A binder for this site on a DUF2486 family protein from Microvirga has to cover a helical surface of aromatic and aliphatic side chains while accommodating the charged groups around it, which are costly to strip of water.

The target sequence: MNREQQAARVEKIVTTIAERAVSVPPDHRSAYIQDEVEKVRQAFLQTYEADEGLRACAMAFVDKMSGWIEARVHALETEAEAVGKTEADEGRTEPHS

The starting design, a 63-residue minibinder: SLIDEKETKKAMLNLMKHKGIKNKKDMEKFVKELEKLIKEHKDNEIIVVFLQWVIYNLKKIFS

Structure prediction before any mutation:
Amino acid sequence: MNREQQAARVEKIVTTIAERAVSVPPDHRSAYIQDEVEKVRQAFLQTYEADEGLRACAMAFVDKMSGWIEARVHALETEAEAVGKTEADEGRTEPHS
Amino acid sequence: SLIDEKETKKAMLNLMKHKGIKNKKDMEKFVKELEKLIKEHKDNEIIVVFLQWVIYNLKKIFS
């Protein structure tokens, strides 16, 4: 598998979880992300219980994925705030003469 | 980040130590084993992506 195909698969998983997270109320968003990441972590721990080498790699992979999800959620949150602010400013700017 | 690449390399070197991978031929044999695991987990997208990530990074070390 080439680099573009691998990057696309990683990006799809990260984006799917991040988009779901931003649909969750803001005060529950962090808990949602943690729950999804923990499900993945536990699946890897169970799958590779007897394989220390792959288990350690899987834990490193989960940590990287968690960071990518957090970064994507932050980007989506920032984009949503910018759009909302722009729309509000436009709606409040009215000519008076 | 640069730290993420260093941590990835450390994980691969640790895996190579645990699997007894000393050269490119050892790595290629282990990659074939990982490809079999990918077929076994074909319905679990996250495991498939993980194993492909391992294959990619092992090949990168021996490139």

All structures and effects on binding here come from prediction, so they are plausible guesses rather than measurements.

At the start, binder helix 3 lies across target Ile13, Phe44 and Phe61 and reaches the target's N-terminus, while binder helix 1 meets the target between Asp51 and Cys57. Each round mutates the reference, meaning the best design so far, and mutations carry forward only when they yield a new reference.

Round 1 makes p.Ile55Lys, at a helix 3 position with no steady target contact. Predicted binding is about the same. The lysine finds no partner either, which probably explains why the charge is tolerated.

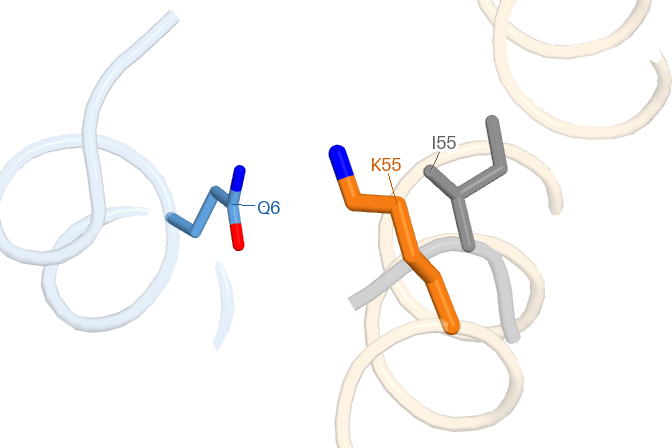
The p.Ile55Lys site near target Gln6, with the old side chain gray, the new one orange and the target blue. Only one of the repeated predictions is pictured each time, with dashes for its possible hydrogen bonds; the text counts only contacts that most of the models share.

Round 2 combines p.Leu15Tyr and p.Ile46Phe. The leucine rests on target Gly53, Leu54 and Cys57, and the isoleucine on target Ile13, Phe44, Phe61 and Met65. The pair is expected to hurt badly. No reliable pose emerges, perhaps because one or both rings are too bulky.

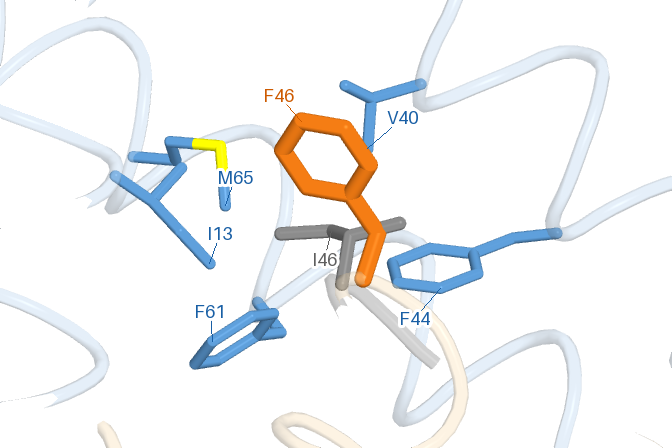
The p.Ile46Phe site among target Ile13, Val40, Phe44, Phe61 and Met65.

Round 3 changes the same leucine with p.Leu15Asn and adds p.His18Lys, where the histidine lies against target Glu52 and Gly53. This is a far poorer predicted binder. Again it cannot be placed with confidence; losing a nonpolar contact could be responsible, but the mutations are not separated.

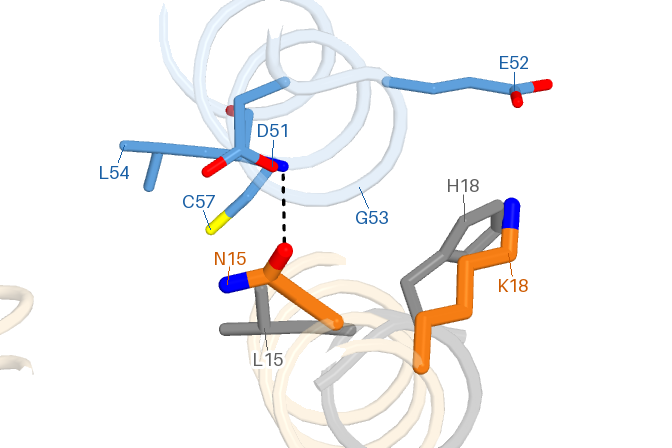
Mutations p.Leu15Asn and p.His18Lys beside target Glu52, Gly53, Leu54 and Cys57.

In round 2's and round 3's place, round 4 tries p.Gln52Tyr on the starting design, replacing a glutamine that touches target Met1 and hydrogen-bonds to target Arg9. It is predicted to stabilize the complex, and this becomes the reference. The tyrosine keeps the methionine contact, while the arginine now forms a salt bridge with binder Glu45. A ring may suit the methionine better while freeing the arginine for a charged partner.

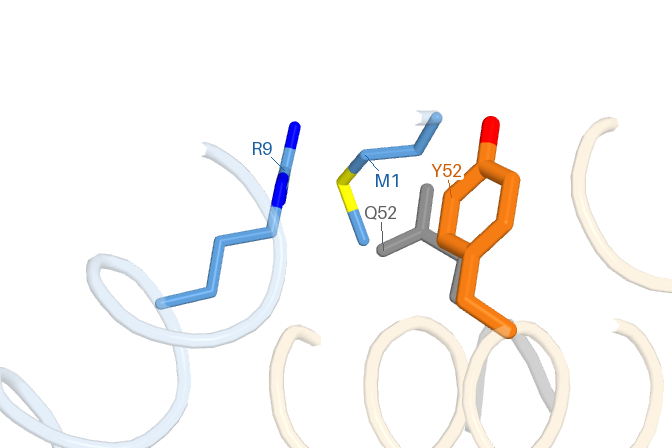
The p.Gln52Tyr site with target Met1 and Arg9.

Round 5 pairs p.Ile47Asn with p.Phe50Ile. The isoleucine only grazes target Phe44, Thr47 and Tyr48, whereas the phenylalanine nestles among target Phe44, Tyr48, Leu54, Cys57, Ala58 and Phe61. The result is computed to be strongly unfavorable. Binder Asn47 gains a hydrogen bond to target Tyr48, but binder Ile50 reaches only Phe44, Ala58 and Phe61, suggesting an underfilled pocket.

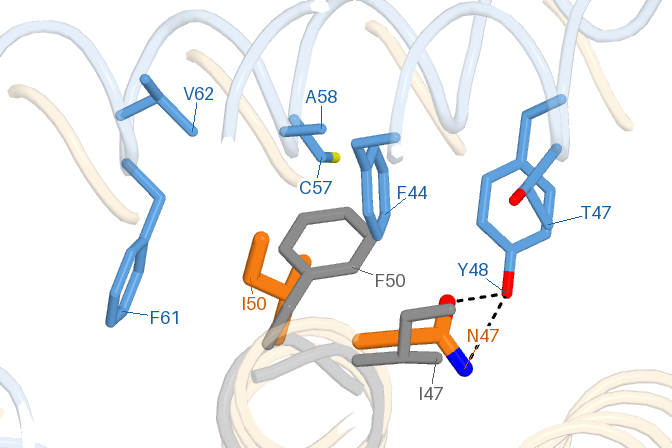
Mutations p.Phe50Ile and p.Ile47Asn against target Phe44, Tyr48, Ala58 and Phe61.

Round 6 brings p.Ala11Ile, at an alanine just within reach of target Cys57 and Ala60, and p.Tyr52Asn, at the ring on target Met1. By the model, this variant is much less likely to bind. The isoleucine packs against both neighbors and the asparagine still meets Met1, but binder Val49 loses target Phe61 and binder Trp53 loses target Lys64. Either mutation might unsettle helix 3.

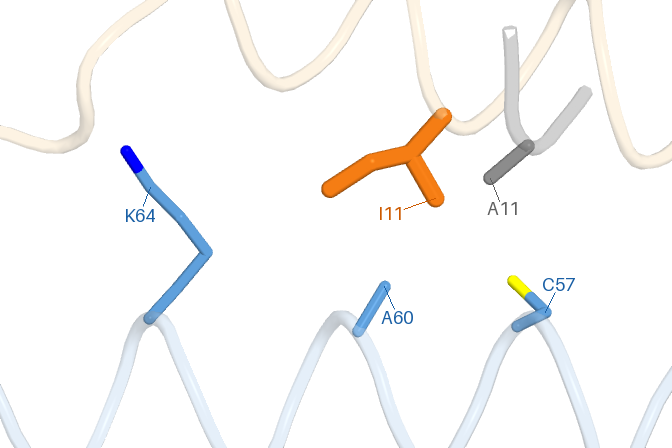
The p.Ala11Ile site with target Cys57, Ala60 and Lys64.

Round 7 applies p.Lys19Arg to a lysine salt-bridged to target Asp51. The swap is expected to hurt. Arginine keeps the bridge, so the contacts offer no clear explanation.

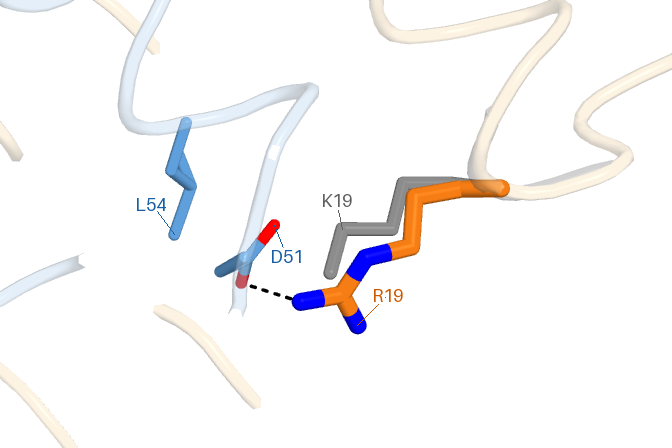
The p.Lys19Arg site beside target Asp51 and Leu54.

Round 8 takes p.Ala11Ile alone, at the alanine skimming target Cys57 and Ala60. It is predicted to destabilize the complex, though less than the round 6 pair. The isoleucine gains local packing, but binder Leu15, Ile46 and Val49 lose target Cys57, Val40 and Phe61, respectively. The extra bulk probably acts as a wedge, and p.Tyr52Asn seems to have added a cost in round 6.

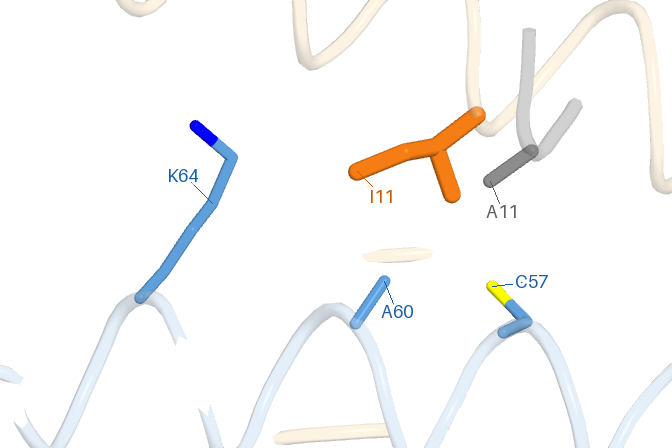
The single mutation p.Ala11Ile facing target Cys57, Ala60 and Lys64.

Round 9 puts p.Phe50Trp in the pocket bounded by target Phe44, Tyr48 and Phe61. The variant is a much poorer predicted binder. Tryptophan touches everything phenylalanine does, but binder Leu34 comes off target Leu54 and binder Val49 off target Phe61. The larger ring may fit only by displacing the surrounding interface.

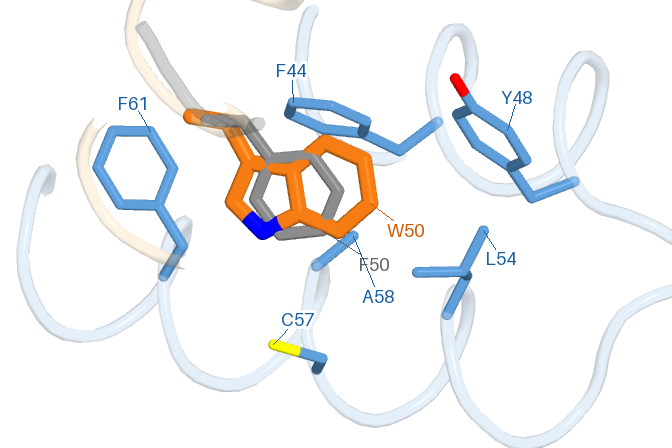
The p.Phe50Trp site among target Phe44, Tyr48, Leu54, Cys57, Ala58 and Phe61.

Round 10 replaces the same pocket phenylalanine through p.Phe50Lys. This is computed to be highly unfavorable. The binder has no dependable pose, plausibly because burying a charge among nonpolar side chains is expensive.

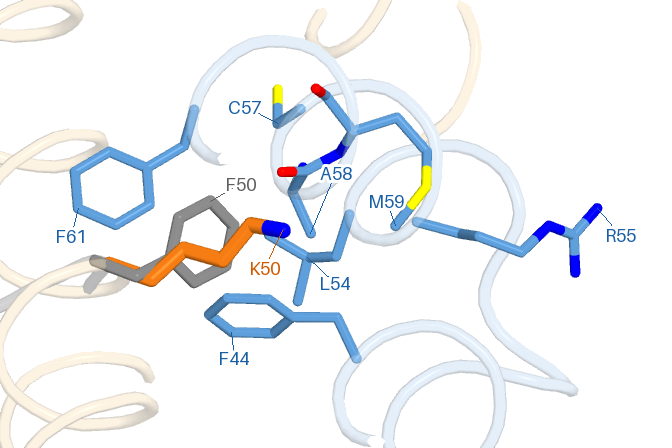
The p.Phe50Lys variant laid onto the earlier design's pose, near target Phe44, Leu54, Ala58 and Phe61.

In round 11, p.Trp53Phe alters a ring lying on target Phe61 and Lys64. It is expected to hurt severely. Phenylalanine retains Phe61 but loses Lys64, which also loses a salt bridge with binder Asp4. The broad indole may be needed to span both target residues.

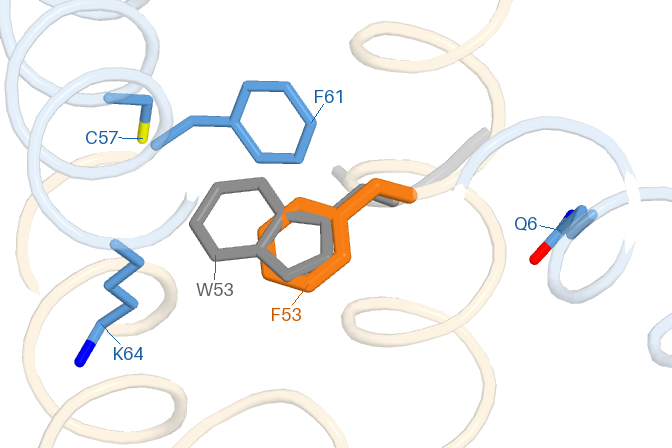
The p.Trp53Phe site with target Gln6, Cys57, Phe61 and Lys64.

Round 12 combines p.Asn14Tyr and p.Val54Ser, at residues that brush target Ala56 and Cys57, respectively. The pair is computed to be roughly neutral. The tyrosine hydrogen-bonds to target Glu52 and covers target Gly53 and Ala56, while the serine stays marginal. The new contacts may be worth little, or be offset by losing the valine.

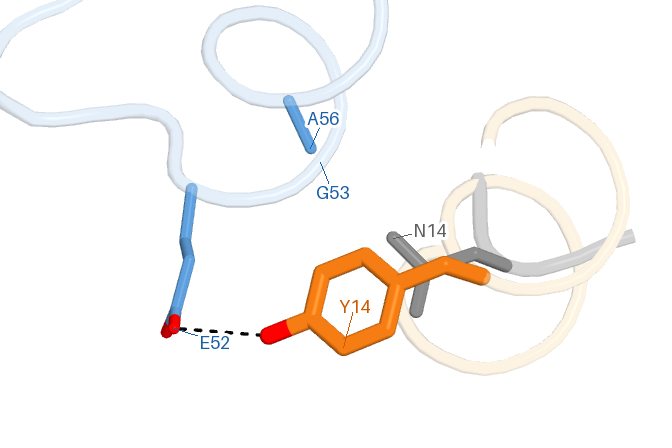
The p.Asn14Tyr site beside target Glu52, Gly53 and Ala56.

Round 13 introduces p.Leu2Tyr and p.Ile55Tyr, at positions without lasting target contacts. The variant is a better predicted binder and becomes the reference. Neither tyrosine steadily engages the target. Elsewhere, binder Val49 gains a backbone hydrogen bond to target Gln6, and binder Tyr56 bonds to the backbone of target Met1 and packs against target Asn2, although binder Leu34 leaves target Leu54. The benefit looks indirect and cannot be assigned to either mutation.

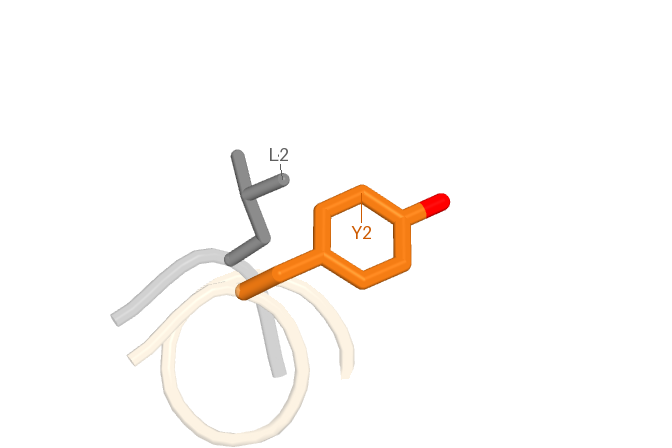
The p.Leu2Tyr site, with no target residue close enough to draw.

Round 14 makes p.Val49Ala and p.Tyr56Ile. The valine sits on target Arg9, Val10, Ile13 and Phe61; the tyrosine lies against target Asn2 and Arg3 and hydrogen-bonds to the nearby backbone. The pair is predicted to destabilize the complex. Alanine hardly reaches the valine's partners, isoleucine packs without the hydrogen bonds, and binder Glu45 loses its salt bridge. Any of these losses could contribute.

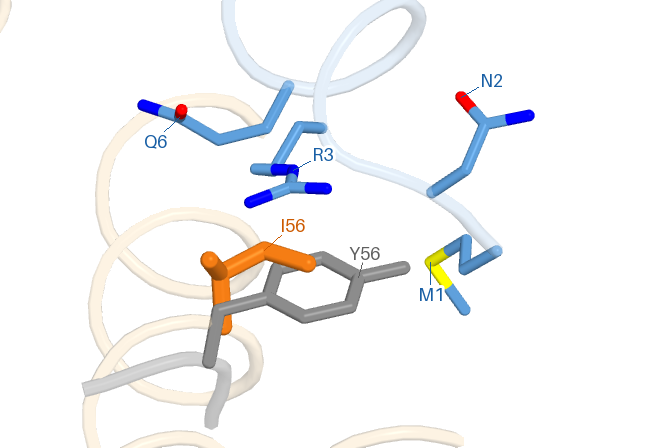
The p.Tyr56Ile site with target Met1, Asn2, Arg3 and Gln6.

Round 15 tries p.Lys10Gln on a helix 1 lysine with no regular target partner. Predicted binding is essentially unchanged. Glutamine has no partner either, so this charge seems dispensable.

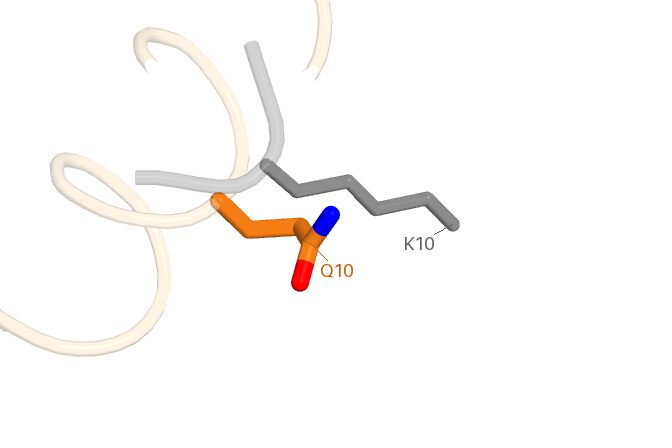
The p.Lys10Gln site, with no target residue in drawing range.

Round 16 joins p.Val48Asp, at a valine grazing target Arg9, with p.Val49Asn, at the valine on target Arg9, Val10, Ile13 and Phe61. By the model, binding is far less likely. The aspartate pairs with target Arg9 as binder Glu45 loses that bridge, and the asparagine loses Ile13 and Phe61. Trading one bridge for another probably cannot repay the lost nonpolar packing.

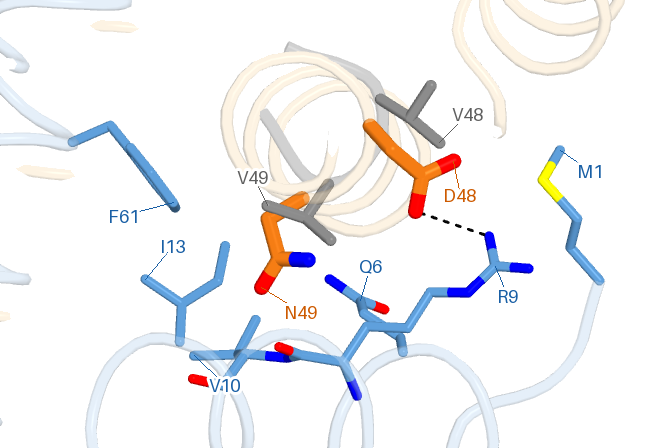
Mutations p.Val49Asn and p.Val48Asp near target Arg9, Val10, Ile13 and Phe61.

Round 17 makes p.Glu5Ser and p.Lys9Arg, at binder positions lacking steady target contacts. They are expected neither to help nor to hurt appreciably. Both replacements stay out of the interface, which is presumably why.

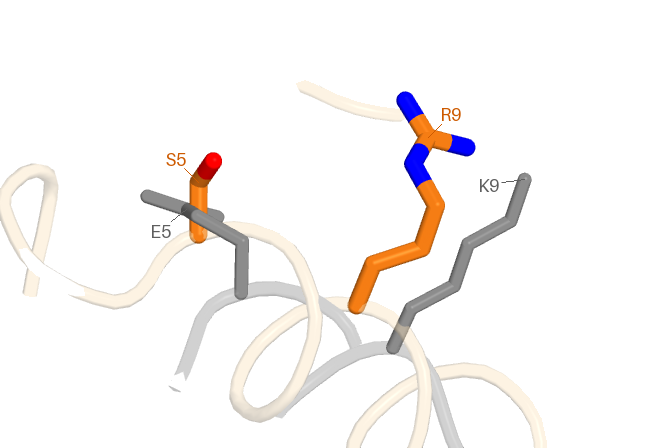
Mutations p.Glu5Ser and p.Lys9Arg, with no target residue near enough to show.

In round 18, p.His41Lys replaces a helix 2 histidine in glancing contact with target Thr47 and Tyr48. The computed effect is about neutral. Lysine makes no lasting contact, suggesting that the histidine's touch contributes little.

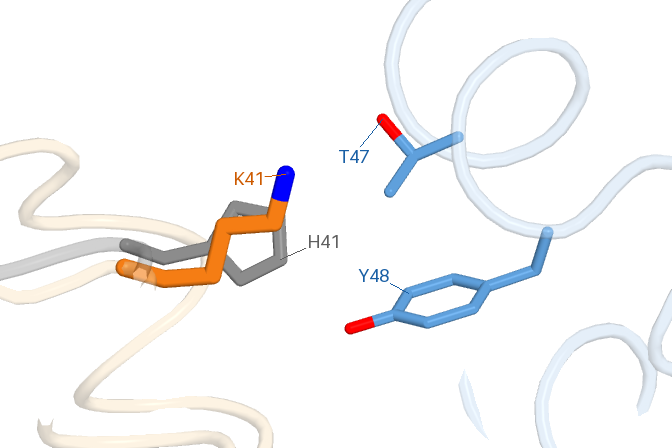
The p.His41Lys site beside target Thr47 and Tyr48.

Round 19 combines p.Val48Ala, on the fringe of target Arg9, with p.Tyr56Asn, at the tyrosine bonded to the backbone of target Met1 and Arg3. This is computed to be unfavorable. Alanine remains marginal, while asparagine only brushes target Arg3 and Gln6, and binder Val49 loses its backbone hydrogen bond. A looser hold on the target's N-terminus is a plausible cause, though neither mutation is tested alone.

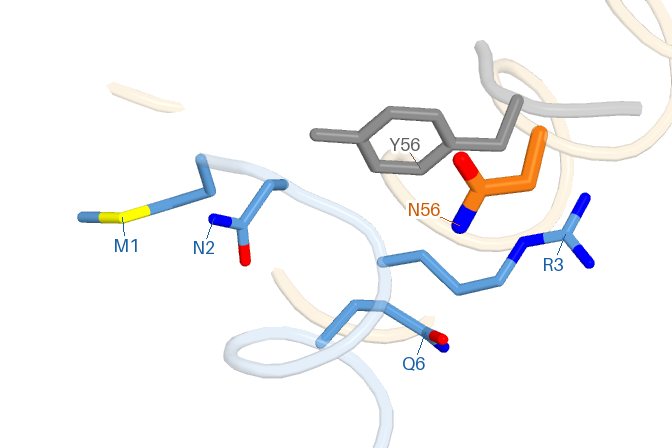
The p.Tyr56Asn site with target Met1, Asn2, Arg3 and Gln6.

The best design overall is the round 13 reference, carrying p.Leu2Tyr, p.Gln52Tyr and p.Ile55Tyr. It is a far better predicted binder than the start, with a confidently modelled interface.

Its sequence: SYIDEKETKKAMLNLMKHKGIKNKKDMEKFVKELEKLIKEHKDNEIIVVFLYWVYYNLKKIFS

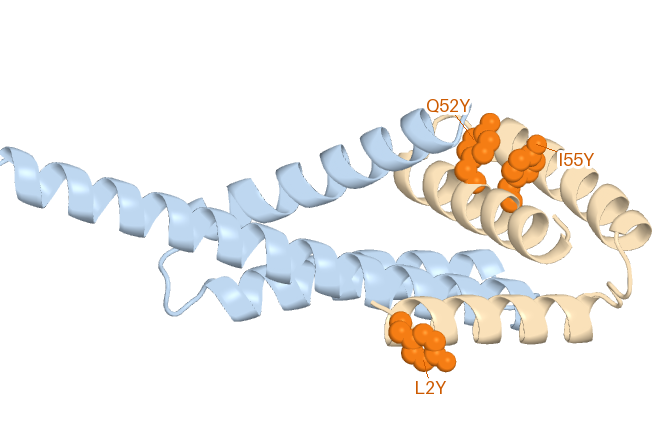
The whole final complex, with the target pale blue, the binder pale orange and side chains that differ from the start as orange spheres.

Against this target, the predictions favor a closely fitted nonpolar face on binder helix 3. Its center is Phe50, in the pocket formed by target Phe44, Tyr48 and Phe61, flanked by branched aliphatic residues at binder positions 46 and 49 and by Trp53 spanning target Phe61 and Lys64. They also favor tyrosines at binder positions 52 and 56 against the target's N-terminus, Glu45 paired with target Arg9, and the noncontacting tyrosines at 2 and 55 taken together. On binder helix 1, they prefer a small residue at 11, leucine at 15 and lysine at 19 opposite target Asp51. The evidence for positions 15, 46, 49 and 56 comes only from paired mutations. The predictions argue against resizing the central aromatics, putting polar or charged groups into the nonpolar face, and adding bulk that gains a local contact at the expense of packing elsewhere.